# Minibinder variants against a bacterial hydroxylase

Target, a bacterial hydroxylase: MKKSIQVNYLEIITPNVDQVCTSYSETLQVSFSEAIAELGGARTAALNSGDTLGIRTPMHDAEEPTTRPYYLVDDIKITVSEAENSGAQVLVPPMKTSHRSQCAIVSFDSIQNGFWQV

Starting minibinder: MTMEEKIKMLTPSEARYAGFEYVEEQADELKKKYAKTKSEKEKAKLKKEARAKIEKVAKAVAAKNPRFAKHLMAQMFPVFELLLA

The two are predicted to dock like this:
């Protein structure tokens, strides 16, 4: 049986990490970790669904504040190829982030979307 | 020949893949240097040097992909941080 596609990580990029974390904590009643070095200093909160909200600072002057969903996919190379065939621009090709996981980022008409494969 | 010069000779797609492969190489090399160094000040200097090398490559990749130049430049650095951790 084919697994449903889900958004399992929502990445929020902001120069005001602690302030934005406070806003999400007050609005959604979630608790954020301390900064996680393995996630580029991101602070994370677990949602009841099992999905994760991650908030980090920009890591380069060209990186503007944004919100980027990551979809959990079965075959990231196929997903990226299908996105490209639909007219998406590949911003980050499939990259191995550990021995068992990969990520990629594409843009659909300036809207950034991430993919994650475990 | 420098990586920047190699990238100028690639297609836009090849340049993107080569650029992120270079980021992987820089992260691997920096980890090796970290293993030889105990000083946090020296580690910070080495990281700054690696980021400077990535900046030159990112500009070359961005030049091959002008419509998305800023976004491509921006994404190499979070990827570097992820691989380094």
């Amino acid at each position: 049986m084919k697994k449903s596609i889900q958004v399992n990580y929502l990445e929020i990029i902001t120069p005001n990490v602690d302030q934005v974390c406070t806003s999400y904590s007050e609005t959604l009643q979630v608790s954020f970790s301390e900064a996680i070095a393995e996630l580029g200093g991101a602070r994370t909160a677990a949602l009841n669904s099992g999905d994760t909200l991650g908030i980090r600072t920009p890591m380069h002057d060209a990186e503007e504040p944004t919100t980027r969903p990551y979809y959990l996919v079965d075959d990231i190379k196929i997903t990226v190829s299908e996105a490209e065939n639909s007219g998406a621009q590949v911003l980050v090709p499939p990259m191995k982030t550990s021995h068992r996981s990969q990520c990629a980022i594409v843009s659909f008409d300036s809207i950034q979307n991430g993919f994650w494969q475990v | 020949m420098t990586m920047e010069e190699k990238i100028k000779m690639l297609t836009p797609s090849e340049a993107r893949y080569a650029g992120f492969e270079y980021v992987e190489e820089q992260a691997d090399e920096l980890k090796k240097k970290y293993a030889k160094t105990k000083s946090e000040k020296e580690k910070a200097k080495l990281k700054k040097e690696a980021r400077a090398k990535i900046e030159k490559v990112a500009k070359a990749v961005a030049a091959k992909n002008p419509r998305f130049a800023k976004h491509l430049m921006a994404q190499m650095f979070p990827v570097f941080e992820l691989l380094l951790a």

All structures and binding effects described here were computed, not measured.

## 1. P78Q

Put simply, P78Q left predicted binding about where it was. Pro78, in binder helix 4, had rested against target Arg56 and Met59. Gln78 kept both contacts and added hydrogen bonds to target Glu11 and Arg56, while elsewhere binder Arg16 lost its salt bridge to target Glu84. The new bonds may only have repaid the cost of stripping water from the amide. The starting design remained the template, the running best on which each variant was built.

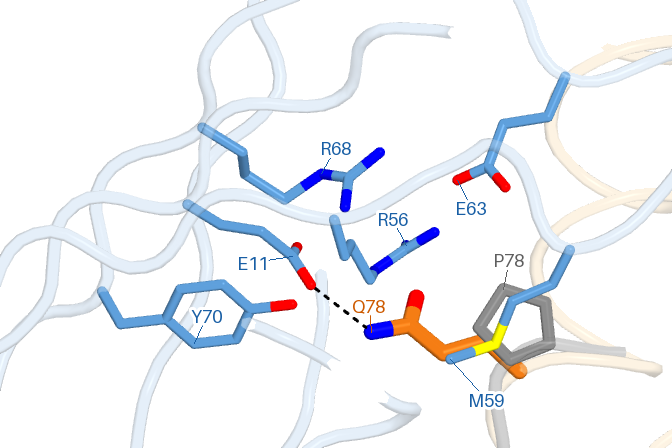
P78Q near target Glu11, Arg56 and Met59, with the old side chain gray, the new one orange and target residues blue. Each close-up shows one of several predicted models, with close polar atoms joined by dashes; only those that persist from model to model count as bonds in the text.

## 2. F20Y/A74L

F20Y/A74L on this target: probable impairment, and a large one. Phe20, in binder helix 2, had covered target Leu91, Val92, Pro93 and Met95, while Ala74, in helix 4, sat against target Ala62 and Glu63. The variant could not be placed reliably on the target, so its contacts were unknown. A hydroxyl on a nonpolar patch or extra bulk beside a loop could each have been costly, but the effects were not separated. Both edits were dropped.

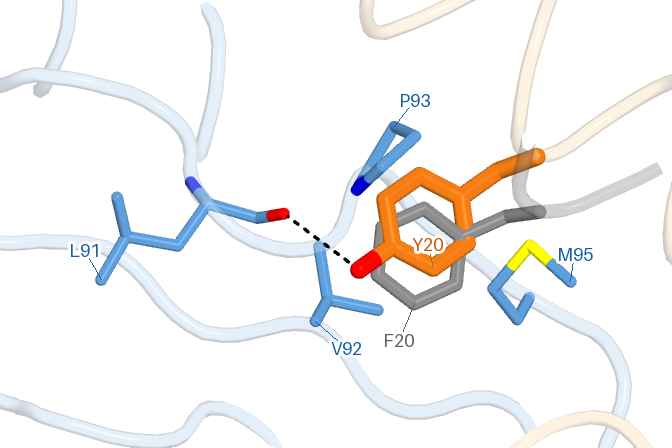
F20Y beside target Leu91, Val92, Pro93 and Met95.

## 3. P78M

When P78M went into the binder, predicted affinity rose. Met78 retained the proline's contacts with target Arg56 and Met59 and also reached Gly40. Elsewhere, binder Tyr17 met target Val90, and binder Arg67 hydrogen-bonded to target Ser110. Since glutamine had not helped, the benefit probably came from a flexible nonpolar side chain more than from removing a helical proline. This variant became the template.

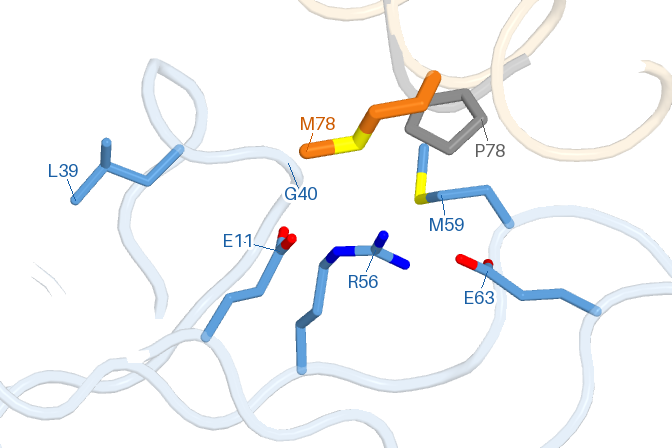
P78M with target Gly40, Arg56 and Met59.

## 4. Q75N

After Q75N, the binder was predicted to bind more tightly. Gln75, in helix 4, had hydrogen-bonded to target Glu63 and touched Val92 and Ile105. Asn75, one methylene shorter, kept only Val92. Binder Phe20, Met73 and Val79 gained contacts with target Leu91, Ala62 and Val92, respectively, though a few others lapsed. The residue's own contacts did not explain the gain; its neighbors may have settled more favorably. Q75N was carried forward.

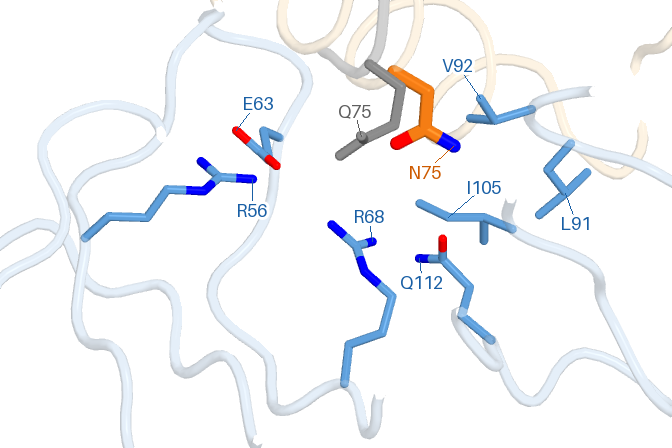
Q75N among target Glu63, Val92 and Ile105.

## 5. S13K/R16V

The binder was changed by S13K/R16V, and computed binding improved. Both positions lay in helix 2. Ser13 had only grazed target Glu84, whereas Lys13 lay against it and formed a salt bridge. Arg16 had hydrogen-bonded to target Gln89 and the backbone of Val90; Val16 traded those bonds for nonpolar contact with target Pro93. The charge pair, the new packing or both could have been responsible. Both edits joined the template.

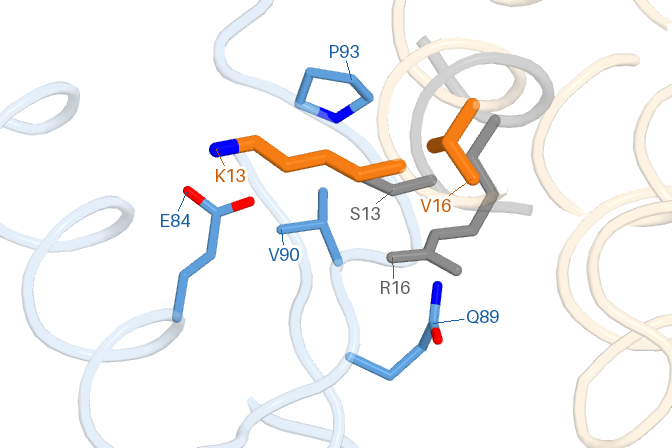
S13K/R16V with target Glu84, Gln89, Val90 and Pro93.

## 6. V16I

In short, with V16I the binder was expected to stick much as before. Ile16 leaned on target Pro93 as valine had, so its extra carbon found no new partner. Binder Tyr17 and Leu82 lost touch with target Val90 and Met59, respectively, at no evident cost. Either branched side chain seemed adequate, and the template kept Val16.

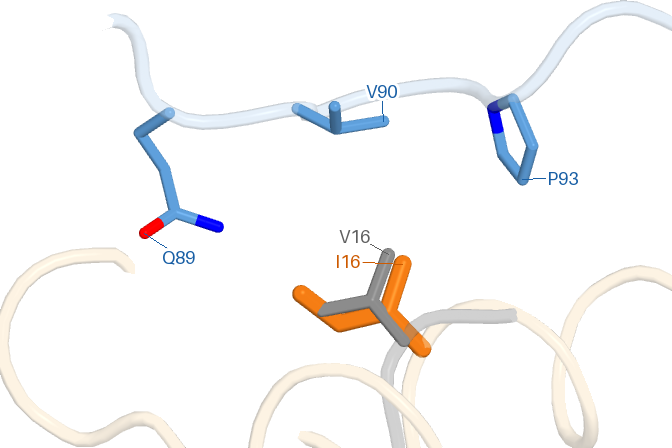
V16I near target Gln89, Val90 and Pro93.

## 7. D28E

D28E on this target: probably a wash. Neither aspartate nor glutamate at this helix 2 position made lasting contact with the hydroxylase. Lengthening a side chain outside the interface while preserving its negative charge presumably changed little that the target could sense. The edit was not retained.

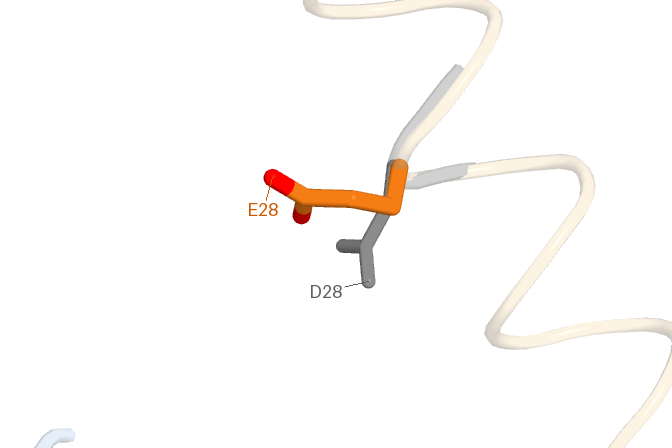
D28E, with no target residue close enough to draw.

## 8. L82P

With L82P in the binder, predicted affinity fell. Leu82, late in helix 4, had nestled against target Leu39 and Met59, but Pro82 only brushed Ala37, Glu38 and Gly40. Proline lacks both leucine's reach and a backbone amide hydrogen, so it may have loosened the end of the helix as well as giving up hydrophobic contact. Leu82 stayed.

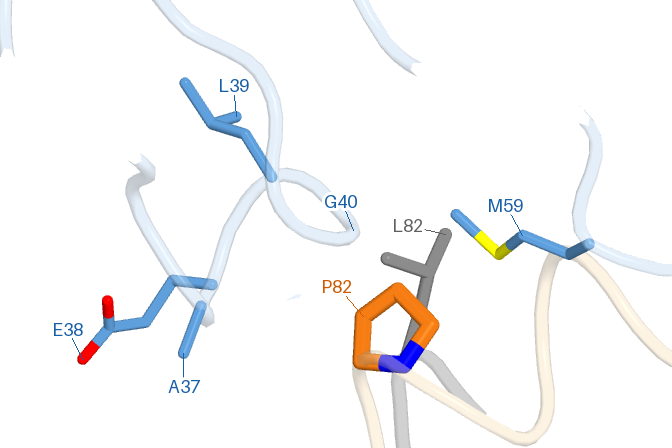
L82P beside target Ala37, Glu38, Leu39, Gly40 and Met59.

## 9. T2S

After T2S, the modelled binder held on about as before. Position 2 lay in the binder's N-terminal loop, where neither threonine nor serine steadily engaged the target. The edit kept the hydroxyl and removed a methyl group with no apparent role in binding. The template was unchanged.

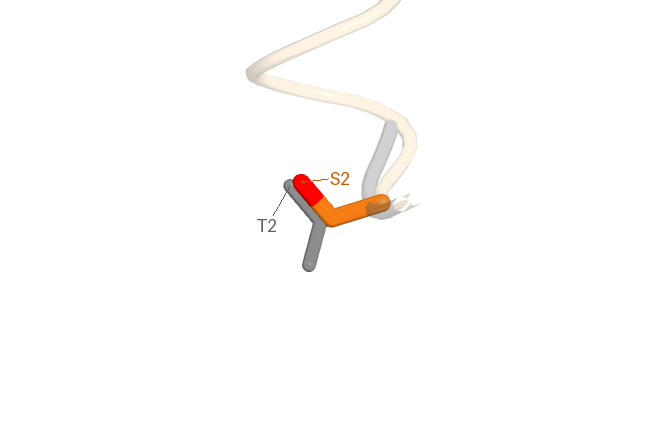
T2S, with no target residue near enough to be shown.

## 10. A74E

The binder was changed by A74E, and a large predicted impairment followed. Ala74 had fitted against target Ala62 and Glu63; Glu74 lost both and touched target His60 instead, while binder Met73 lost its contact with that histidine. Glutamate was probably too large for the space, and target Glu63 and Glu64 may also have repelled its charge. The edit was dropped.

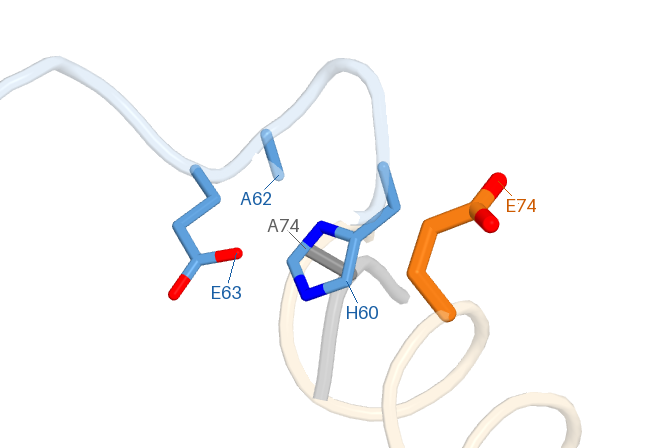
A74E with target His60, Ala62 and Glu63.

## 11. L72K

Put simply, L72K made the binder stick less tightly in the prediction. Leu72, in helix 4, had made a nonpolar contact with target Leu91. Lys72 still touched Leu91 and also reached Gln89, and several hydrogen bonds appeared elsewhere, including binder Asn65 to target Gln89. These apparently did not offset the cost of putting a charge beside a hydrophobic stretch of strand. The template kept Leu72.

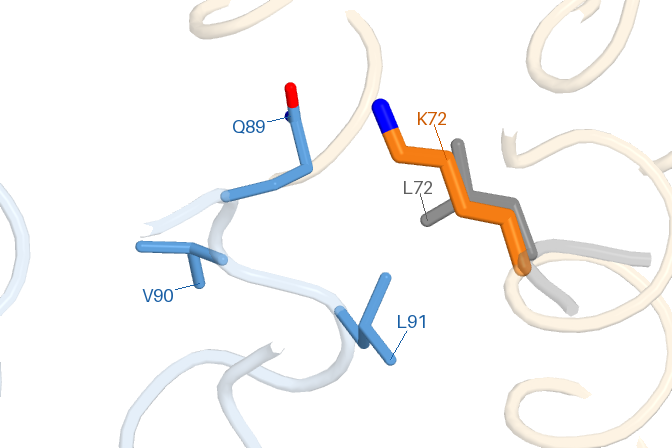
L72K next to target Gln89, Val90 and Leu91.

## 12. Y17L

Y17L on this target: no appreciable change predicted. Tyr17, in helix 2, had spanned target Val90 and Pro93, whereas Leu17 reached only Pro93. Elsewhere, binder Arg51 and Glu55 gained hydrogen bonds to the target's Met59 backbone and His60, respectively. The aromatic ring and hydroxyl seemed dispensable while a nonpolar group still met Pro93. Tyr17 was retained.

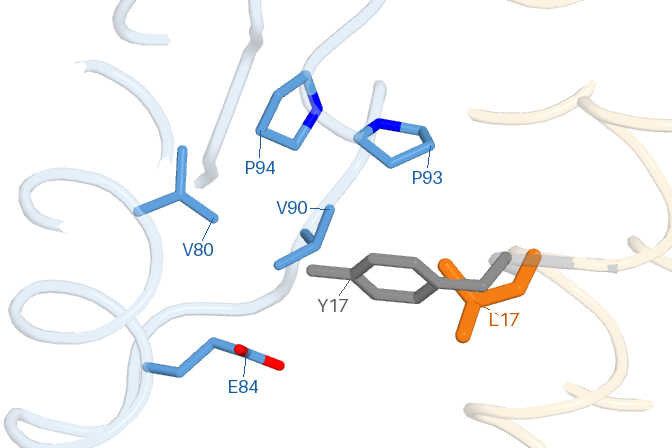
Y17L near target Val90 and Pro93.

## 13. F77L

When F77L was introduced, computed affinity dropped. Both side chains at this helix 4 position touched target His60, but binder Met73 lost that contact, and binder Val16 and Tyr17 parted from target Pro93 and Val90, respectively. A flat aromatic ring plausibly covered the histidine better than branched leucine could. Phe77 remained in the template.

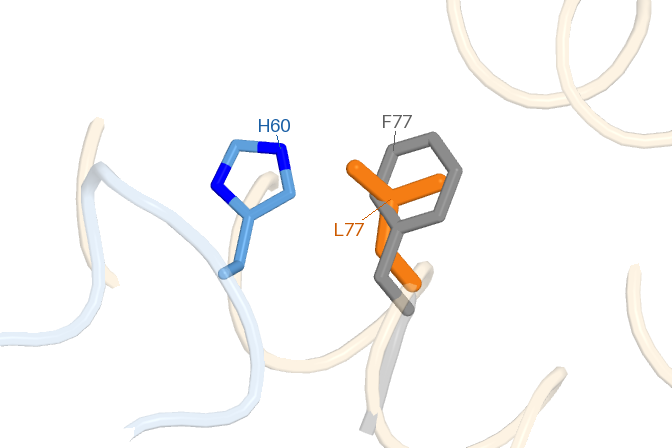
F77L beside target His60.

## 14. A74Q

After A74Q, the binder was predicted to bind far more loosely. Gln74 kept alanine's contact with target Glu63 but lost Ala62, and binder Met73 again left target His60. Because glutamine is neutral, charge repulsion could not account for all the results at this position. Crowding against the target loop was the simpler inference, and it also fitted the paired variant containing Leu74. Ala74 stayed.

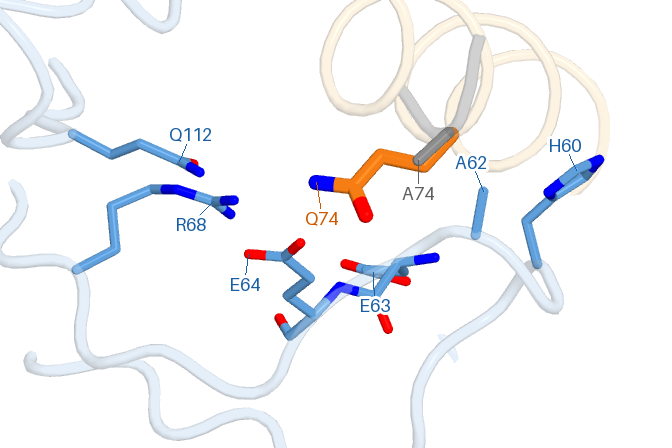
A74Q among target His60, Ala62, Glu63 and Glu64.

## 15. N75H

The binder was changed by N75H, with no net effect on predicted binding. His75 preserved asparagine's contact with target Val92, added Leu91 and hydrogen-bonded to Gln112, while binder Met73 lost target His60. That a ring was tolerated suggested asparagine's advantage over glutamine was not simply one of size. The template kept Asn75.

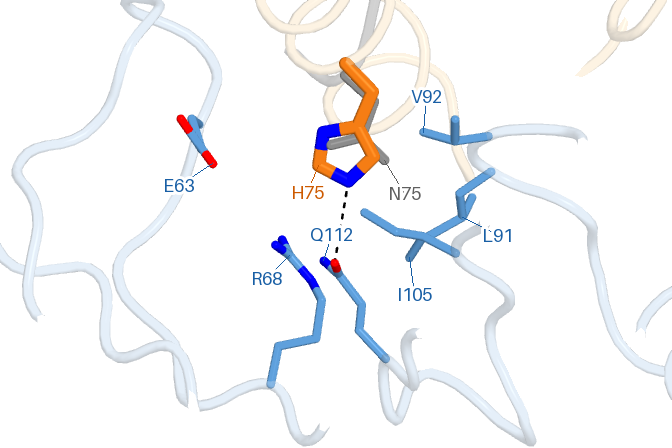
N75H with target Leu91, Val92 and Gln112.

## 16. H71P

In plain terms, H71P tightened the binder's predicted hold. Pro71 rested on target Leu91 as histidine had. Around it, binder Lys70 met target Ala62, and binder Glu55 and Asn75 gained hydrogen bonds to target His60 and Arg68, respectively, though some packing was lost elsewhere. Position 71 lay near the start of helix 4, where proline is generally well tolerated, so its rigidity may have steadied the helix. H71P was kept.

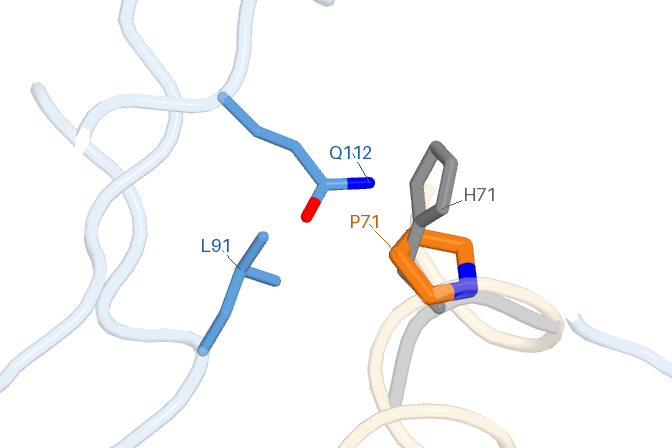
H71P near target Leu91 and Gln112.

## The resulting design

The best design overall carried S13K/R16V/H71P/Q75N/P78M. It was predicted to bind far better than the starting minibinder, with a confidently modelled interface.

Final sequence: MTMEEKIKMLTPKEAVYAGFEYVEEQADELKKKYAKTKSEKEKAKLKKEARAKIEKVAKAVAAKNPRFAKPLMANMFMVFELLLA

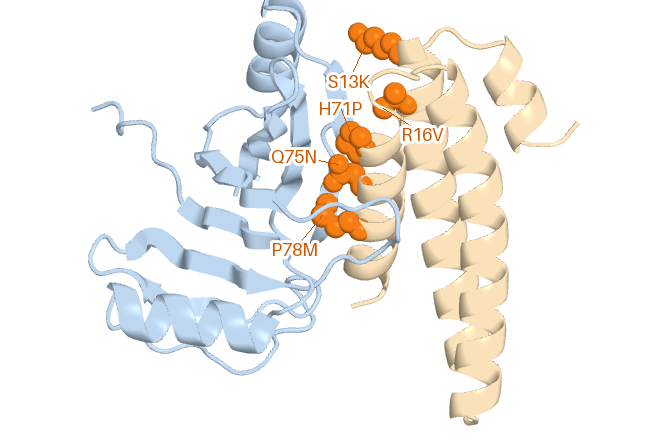
The final complex, with the target pale blue, the binder pale orange and the side chains changed by S13K/R16V/H71P/Q75N/P78M as orange spheres.

## What this target wants from a binder

The predictions favored nonpolar cover over target Leu91, Val92, Pro93 and Met95, supplied by binder Tyr17, Phe20, Phe68, Pro71, Leu72 and Val79. Leucine served about equally at position 17. Beside this patch, they favored binder Lys13, paired with target Glu84, in combination with valine or isoleucine at position 16.

Along binder helix 4, the preferred residues were proline at 71, a small alanine at 74 against target Glu63, and asparagine or histidine at 75. Asn75 ultimately hydrogen-bonded to target Arg68 and Gln112. Farther along, the models favored an aromatic ring at 77 against target His60, methionine at 78 against Arg56 and Met59, and leucine at 82 against Leu39.

Above all, the predictions argued against enlarging binder position 74. They also disfavored lysine at 72, leucine at 77 and proline at 82, while conservative edits outside the interface offered no gain.